Scientist: The target is a bacterial response regulator: MIRIGIVDELKLFRKGFSLLLSQLEEIEVVFQCSNGIELFKKLKVVDVDIIFLEIKMPIMDGFQIASLLNKNYPNIKVLVLSNYNDSYSIARMFKYNVSGFLTKNIAFSRLKIAIKYVYNNGIYYDNQISRIINQSAENKSITEIIISDKEVEIIKLYAR

The starting minibinder is: MSKKEKSLEKENIREFLAFLREQLKEAKDKKELRELFINILKENFKDNPEKFEKVKKKLLKIQ

Co-folded model of the target and the binder:
């Protein structure tokens, strides 16, 4: 049973996303939070394996949350789920050791694969994120994005 | 309702409907998935049936 948390200020989206996740037999959504203050209160009393994290939020944005999770809860896997996905934002999240970056238009069939892969210590991107990473690497002006050739190859295999 | 709260509600509805649209592309039972999302709307707007019906109409137009 993989324990999932969801952090996004958009209540309707969280409920729709949670509903979809609940259709997966191996997954349990253990909390939903609208901001980082709620999240860190929950983490004191609830165990979680993977957090789906939005970047754009009030009070404490997703970059700040990812930084604090990396520092204080390094065993929790973070899957960014955001349409705020320029190459700088992607690179910045990976400096905080997130386990993947997905857009909100991820297909349901791919979502199960991503969760299982990340639970087993993998790093996952969808096709949209992979294209952004490859374009940024070609431009070289923001080439501090640290993605190994092996990770790029794995992303291409699962993004199909 | 403040300008910020109205803007957040609009974004919430937009992202919710966009998410459903993407999930309907693969859905085996599109009618069932729409009904599940309609129930989420109904609960969220239980104290505002006019808003519920307005958003439900938008939801039903999604292919």
């Amino acid at each position: 049973m993989i324990r999932i948390g969801i952090v996004d200020e958009l209540k309707l989206f969280r409920k729709g996303f949670s509903l979809l996740l609940s259709q997966l037999e191996e997954i349990e959504v253990v909390f939903q939070c609208s901001n980082g203050i709620e999240l860190f209160k929950k983490l004191k009393v609830v165990d979680v394996d993977i957090i789906f994290l939005e970047i754009k939020m009030p009070i404490m944005d997703g970059f700040q949350i990812a930084s604090l999770l990396n520092k204080n809860y390094p065993n929790i896997k973070v899957l960014v789920l955001s349409n705020y996905n320029d190459s700088y934002s992607i690179a910045r999240m990976f400096k905080y050791n997130v386990s993947g970056f997905l857009t909100k238009n991820i297909a349901f069939s791919r979502l199960k694969i991503a969760i299982k892969y990340v639970y087993n210590n993998g790093i996952y991107y969808d096709n949209q994120i992979s294209r952004i990473i490859n374009q940024s690497a070609e431009n070289k002006s923001i080439t501090e994005i640290i993605i190994s050739d092996k990770e790029v190859e794995i992303i291409k295999l699962y993004a199909r | 309702m403040s300008k910020k709260e109205k803007s957040l509600e609009k974004e919430n509805i937009r992202e919710f409907l966009a998410f459903l649209r993407e999930q309907l592309k693969e859905a085996k039972d599109k009618k069932e998935l729409r009904e599940l999302f309609i129930n989420i709307l109904k609960e969220n707007f239980k104290d505002n049936p006019e808003k519920f019906e307005k958003v439900k109409k938008k939801l039903l137009k999604i292919q």

How does it sit?

Colleague: Binder helix 1 runs from the target's E9 and L10, past F13 and L20, to the stretch from N105 to S109. Helix 2 lies against target L12, K15, G16 and L19. Every structure and binding outcome here is computed, not measured. Each trial modifies the best design so far, the parent.

Scientist: The first trial is F19→H + I40→M. Binder F19 touches target F13, G16, F17 and L20, while I40 touches K15 and L19. How would you describe the impact on binding?

Colleague: Strongly negative, most likely. H19 hydrogen-bonds to the target's K104 backbone but leaves G16 and L20, and M40 adds target L12. A polar ring may suit this greasy patch poorly.

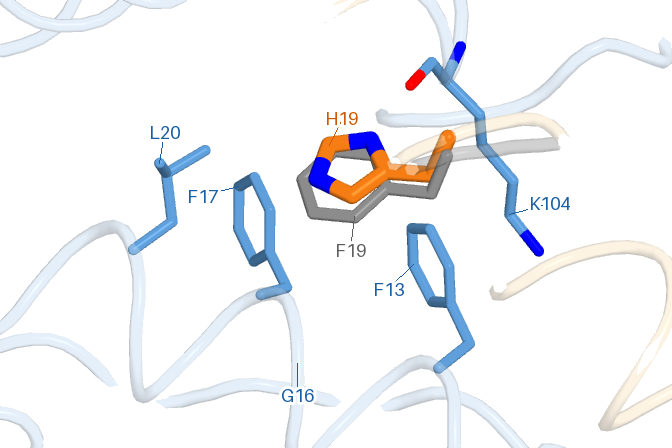
F19→H beside target F13, G16, F17, L20 and K104, with the old side chain gray, the new one orange and target residues blue. Dashes in these pictures mark polar contacts in a single prediction; some don't hold up in repeat predictions, and the text doesn't count them.

Scientist: Evaluate L8→P + L41→F against the parent. These positions rest on target E9 and L12, respectively.

Colleague: It probably underperforms badly. P8 only grazes target L10, while F41 keeps L12. Proline may disturb helix 1, though neither substitution is isolated.

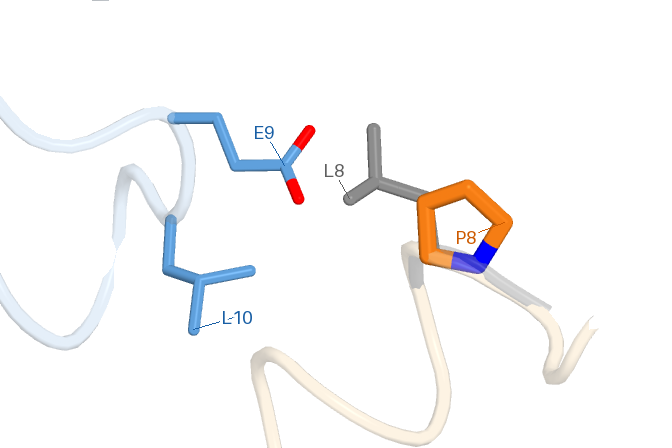
L8→P with target E9 and L10.

Scientist: Binder N12 touches target L10 and L12 and hydrogen-bonds to the backbone of K11, L12 and F13. Does N12→V + F19→W, which also alters the ring against target F13, strengthen or weaken the complex?

Colleague: It is predicted to weaken it greatly, with no reliable placement. Valine's side chain cannot make those bonds, and tryptophan may be too bulky.

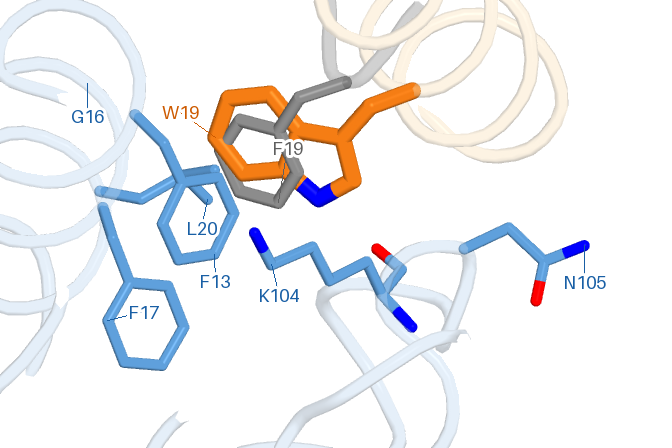
F19→W with target F13, G16, F17, L20, K104 and N105.

Scientist: Binder F16 touches target L12, and F37 covers G16 and L19. What is the impact of F16→M + F37→H?

Colleague: Very negative, most likely, and the binding position becomes uncertain. Both phenylalanines may be needed to cover this nonpolar face.

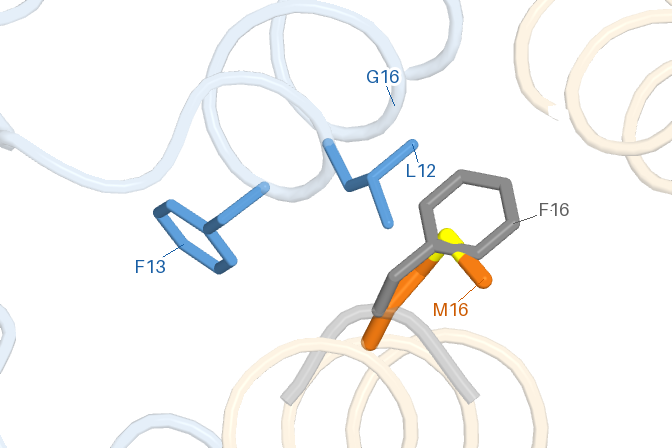
F16→M with target L12, F13 and G16.

Scientist: How does E22→V + N44→H compare? Binder E22 lies against target N105, and N44 against L12.

Colleague: It probably outperforms the parent, and it becomes the new one. V22 adds target A107, H44 keeps L12, and binder E15 and F16 now reach F13, with F16 also on G16. The binder's N12 bond to K11 and its F45 contact with L12 disappear. Snugger nonpolar packing may explain the gain, but neither substitution earns sole credit.

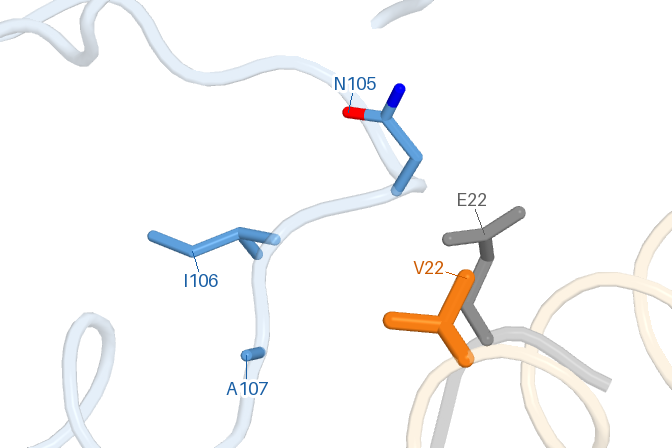
E22→V with target N105, I106 and A107.

Scientist: Does F19→L + F37→K, replacing the rings on either side of target G16, strengthen or weaken the complex?

Colleague: The prediction is much weaker, without a dependable pose. Leucine offers less surface, and lysine would bring charge to a nonpolar patch.

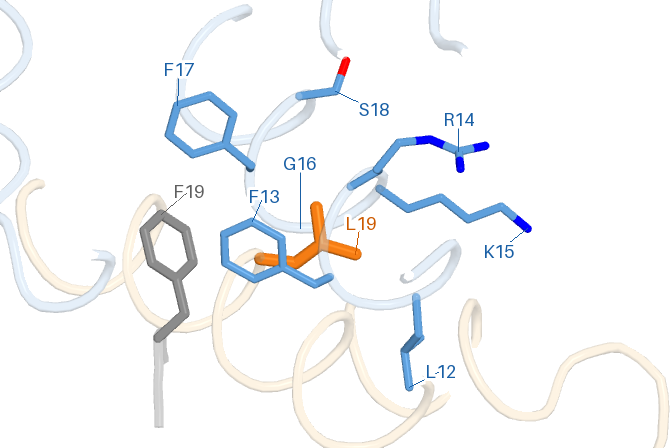
F19→L, laid onto the earlier design's pose, with target L12 through S18.

Scientist: Binder F16 now touches target L12, F13 and G16, and F37 still touches G16 and L19. What is the effect of F16→I + F37→W?

Colleague: Sharply negative, most likely. I16 loses target G16 and W37 loses L19, although binder E15 gains a salt bridge to K104. Both replacements are hydrophobic, so shape seems to matter too.

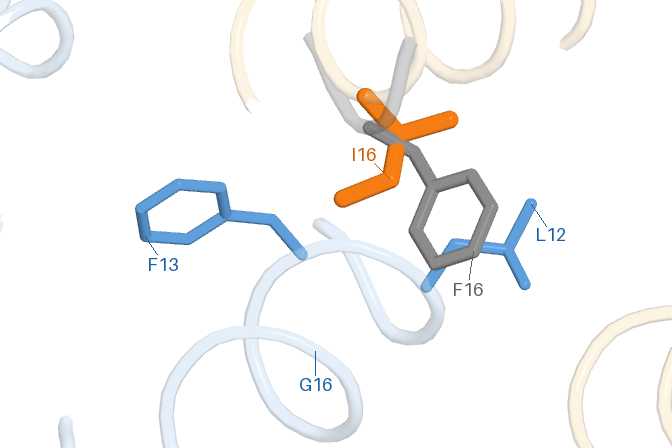
F16→I with target L12, F13 and G16.

Scientist: Evaluate F16→R + Q23→L. The first replaces that same ring, and binder Q23 touches target L20 and hydrogen-bonds to the I106 and F108 backbone.

Colleague: It probably falls far below the parent, and no trustworthy pose emerges. Leucine cannot replace those bonds, and arginine may be costly to bury.

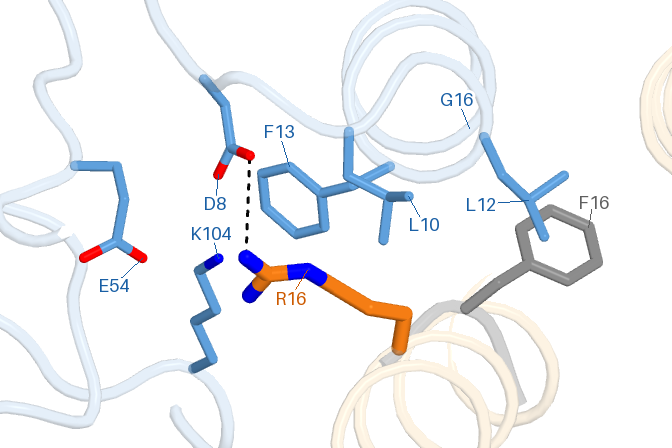
F16→R with target D8, L10, L12, F13, G16, E54 and K104.

Scientist: Binder N12 bonds to the target's L12 and F13 backbone, and E26 to S109. Does N12→K + E26→Q strengthen or weaken the complex?

Colleague: It is expected to weaken it greatly. K12 forms a salt bridge with target E9 and bonds to the K56 backbone, while Q26 just rests on A107. These new contacts apparently cannot replace the original hydrogen bonds.

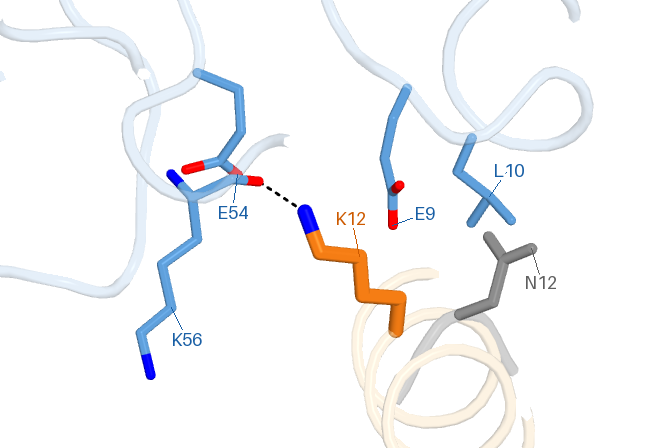
N12→K, with the old binder laid onto the new pose, beside target E9, L10, E54 and K56.

Scientist: What about N12→F + F19→H, changing that backbone-bonding asparagine and the ring on target F13 and F17?

Colleague: Strongly negative, most likely, with no settled placement. Phenylalanine cannot take over the bonds, and histidine may again be too polar.

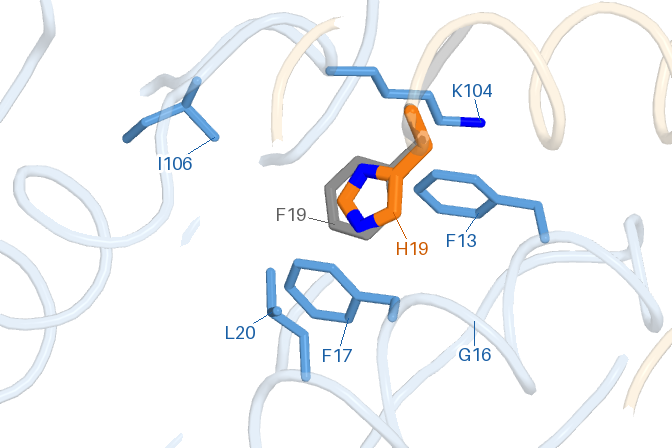
F19→H, laid onto the earlier design's pose, with target F13, G16, F17, L20, K104 and I106.

Scientist: Compare V22→S + Q23→F with the parent. Binder V22 touches target N105 and A107, and Q23 holds the I106 and F108 backbone.

Colleague: It probably does far worse. S22 bonds to the target's N105 and I106 backbone, and F23 nestles against L20, F108 and L111. That looks plausible, but losing glutamine's bonds or valine's packing may cost more.

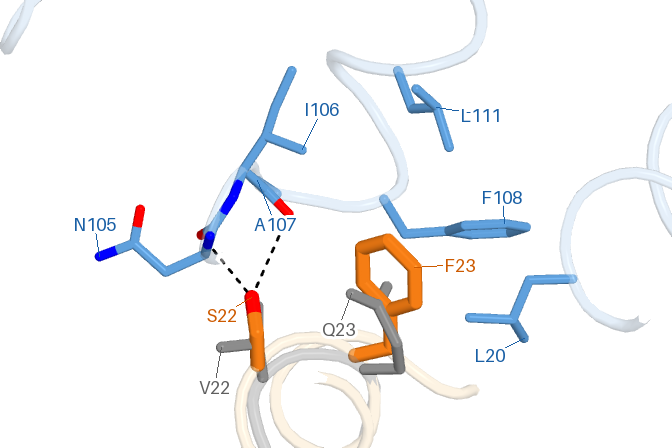
V22→S + Q23→F with target L20, N105, I106, A107, F108 and L111.

Scientist: Does F16→M + L41→H strengthen or weaken the complex? Both old residues touch target L12, and F16 also reaches F13 and G16.

Colleague: It weakens it heavily in the prediction. Both new residues touch only target L12, while binder F19 loses G16 and F37 loses L19. The hydrophobic cluster seems to loosen.

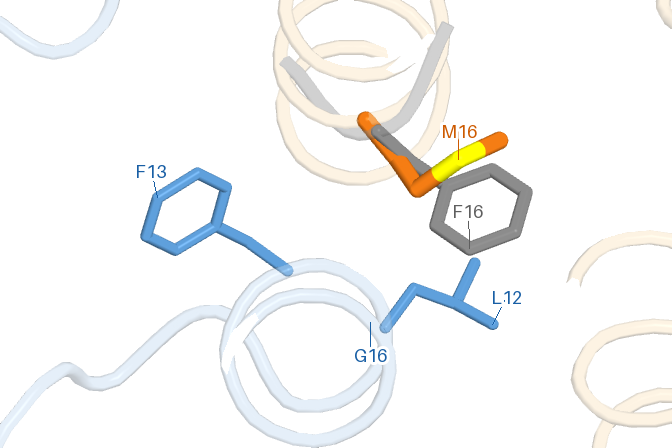
F16→M with target L12, F13 and G16.

Scientist: What is the impact of N12→I + H44→F? Both old residues touch target L12, with N12 bonding to the backbone there.

Colleague: Very negative, most likely. I12 still touches target L10 and L12, and F44 adds K11, but the backbone bonds vanish. Packing alone seems insufficient at binder position 12.

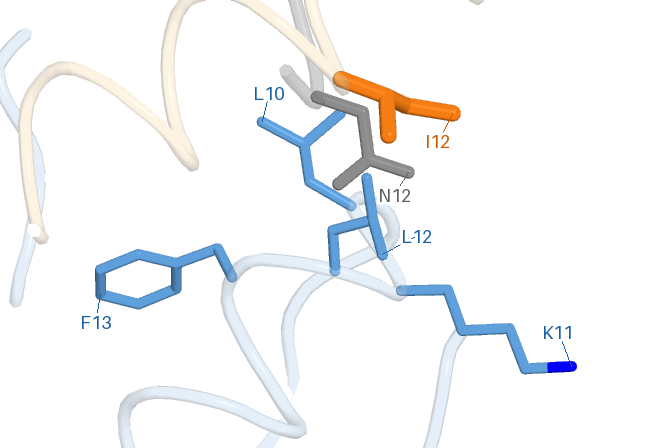
N12→I with target L10, K11, L12 and F13.

Scientist: Evaluate N12→W + I40→W, replacing that asparagine and the isoleucine on target K15 and L19.

Colleague: It probably trails the parent by a wide margin, and its position cannot be trusted. The large rings may crowd the interface, and tryptophan cannot mimic asparagine's hold on the backbone.

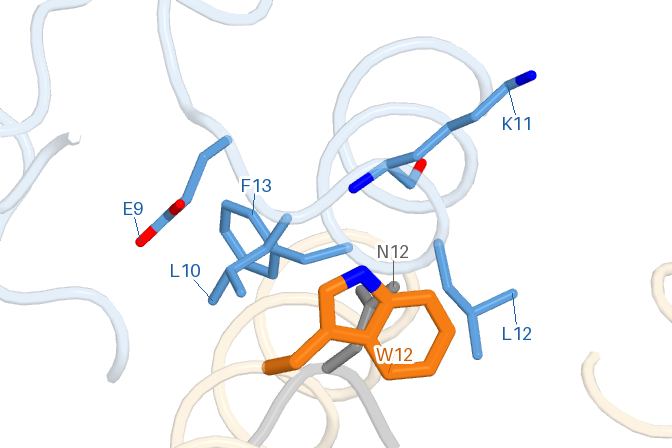
N12→W, laid onto the earlier design's pose, with target E9 through F13.

Scientist: Binder E15 touches target L10 and F13, and H44 touches L12. Does E15→A + H44→R strengthen or weaken the complex?

Colleague: It is predicted to weaken it, though less severely. A15 keeps target F13 but loses L10, and R44 stays on L12. Lost packing could contribute, as could extra positive charge near the target's lysines.

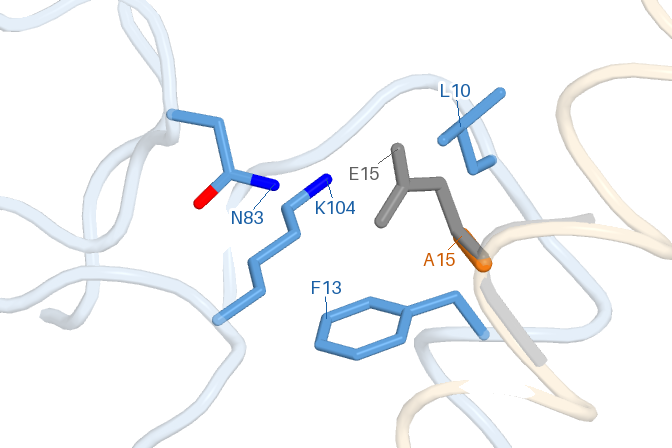
E15→A with target L10, F13, N83 and K104.

Scientist: How would you describe the impact of N12→D + L36→Q? Binder N12 bonds to the target's L12 and F13 backbone, and L36 touches L19.

Colleague: Positive, most likely, so both are carried forward. D12 keeps those bonds and regains the one to target K11. Q36 stays on L19, and binder H44 gains a hydrogen bond to K15. Target K11 begins a helix, where exposed backbone NH groups welcome a short, negatively charged acceptor. That could explain the gain, though Q36 may contribute.

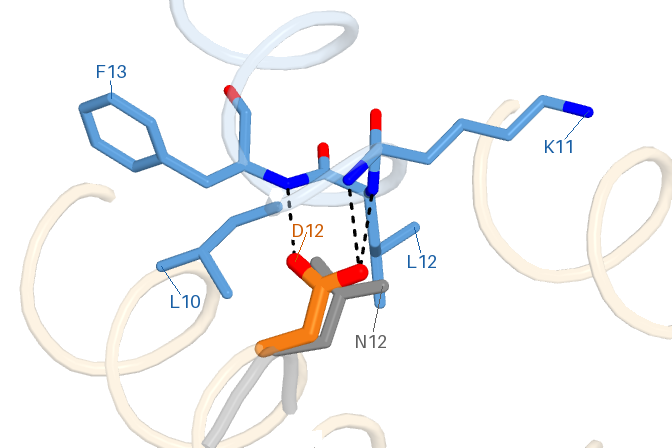
N12→D with target L10, K11, L12 and F13.

Scientist: Which design is best overall?

Colleague: The one carrying N12→D + E22→V + L36→Q + N44→H. It has a confidently modelled interface and is predicted to bind far better than the start.

Its sequence is: MSKKEKSLEKEDIREFLAFLRVQLKEAKDKKELREQFINILKEHFKDNPEKFEKVKKKLLKIQ

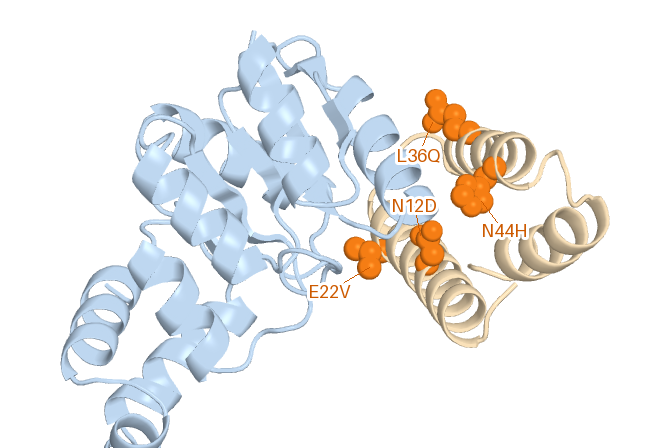
The final complex, with the target pale blue, the binder pale orange and side chains that differ from the start as orange spheres.

Scientist: What does this target want from a binder?

Colleague: Substitutions came in pairs, so individual preferences are inferences. The predictions favor a hydrophobic center of binder F16, F19 and F37, supported by I40 and L41, over target L12, F13, G16, F17, L19 and L20. Phenylalanine seems especially suited to covering G16, which has no side chain.

They also favor polar anchors at both ends: a short acceptor at binder position 12, preferably aspartate, for the target's K11 to F13 backbone, and binder Q23 and E26 for I106, F108 and S109. Around the edges, the binder's E15, V22, Q36 and H44 appear suitable.

They argue against reshaping or charging the central rings, putting hydrophobic or long side chains at position 12, placing proline in helix 1, and giving up backbone hydrogen bonds for extra packing or a salt bridge.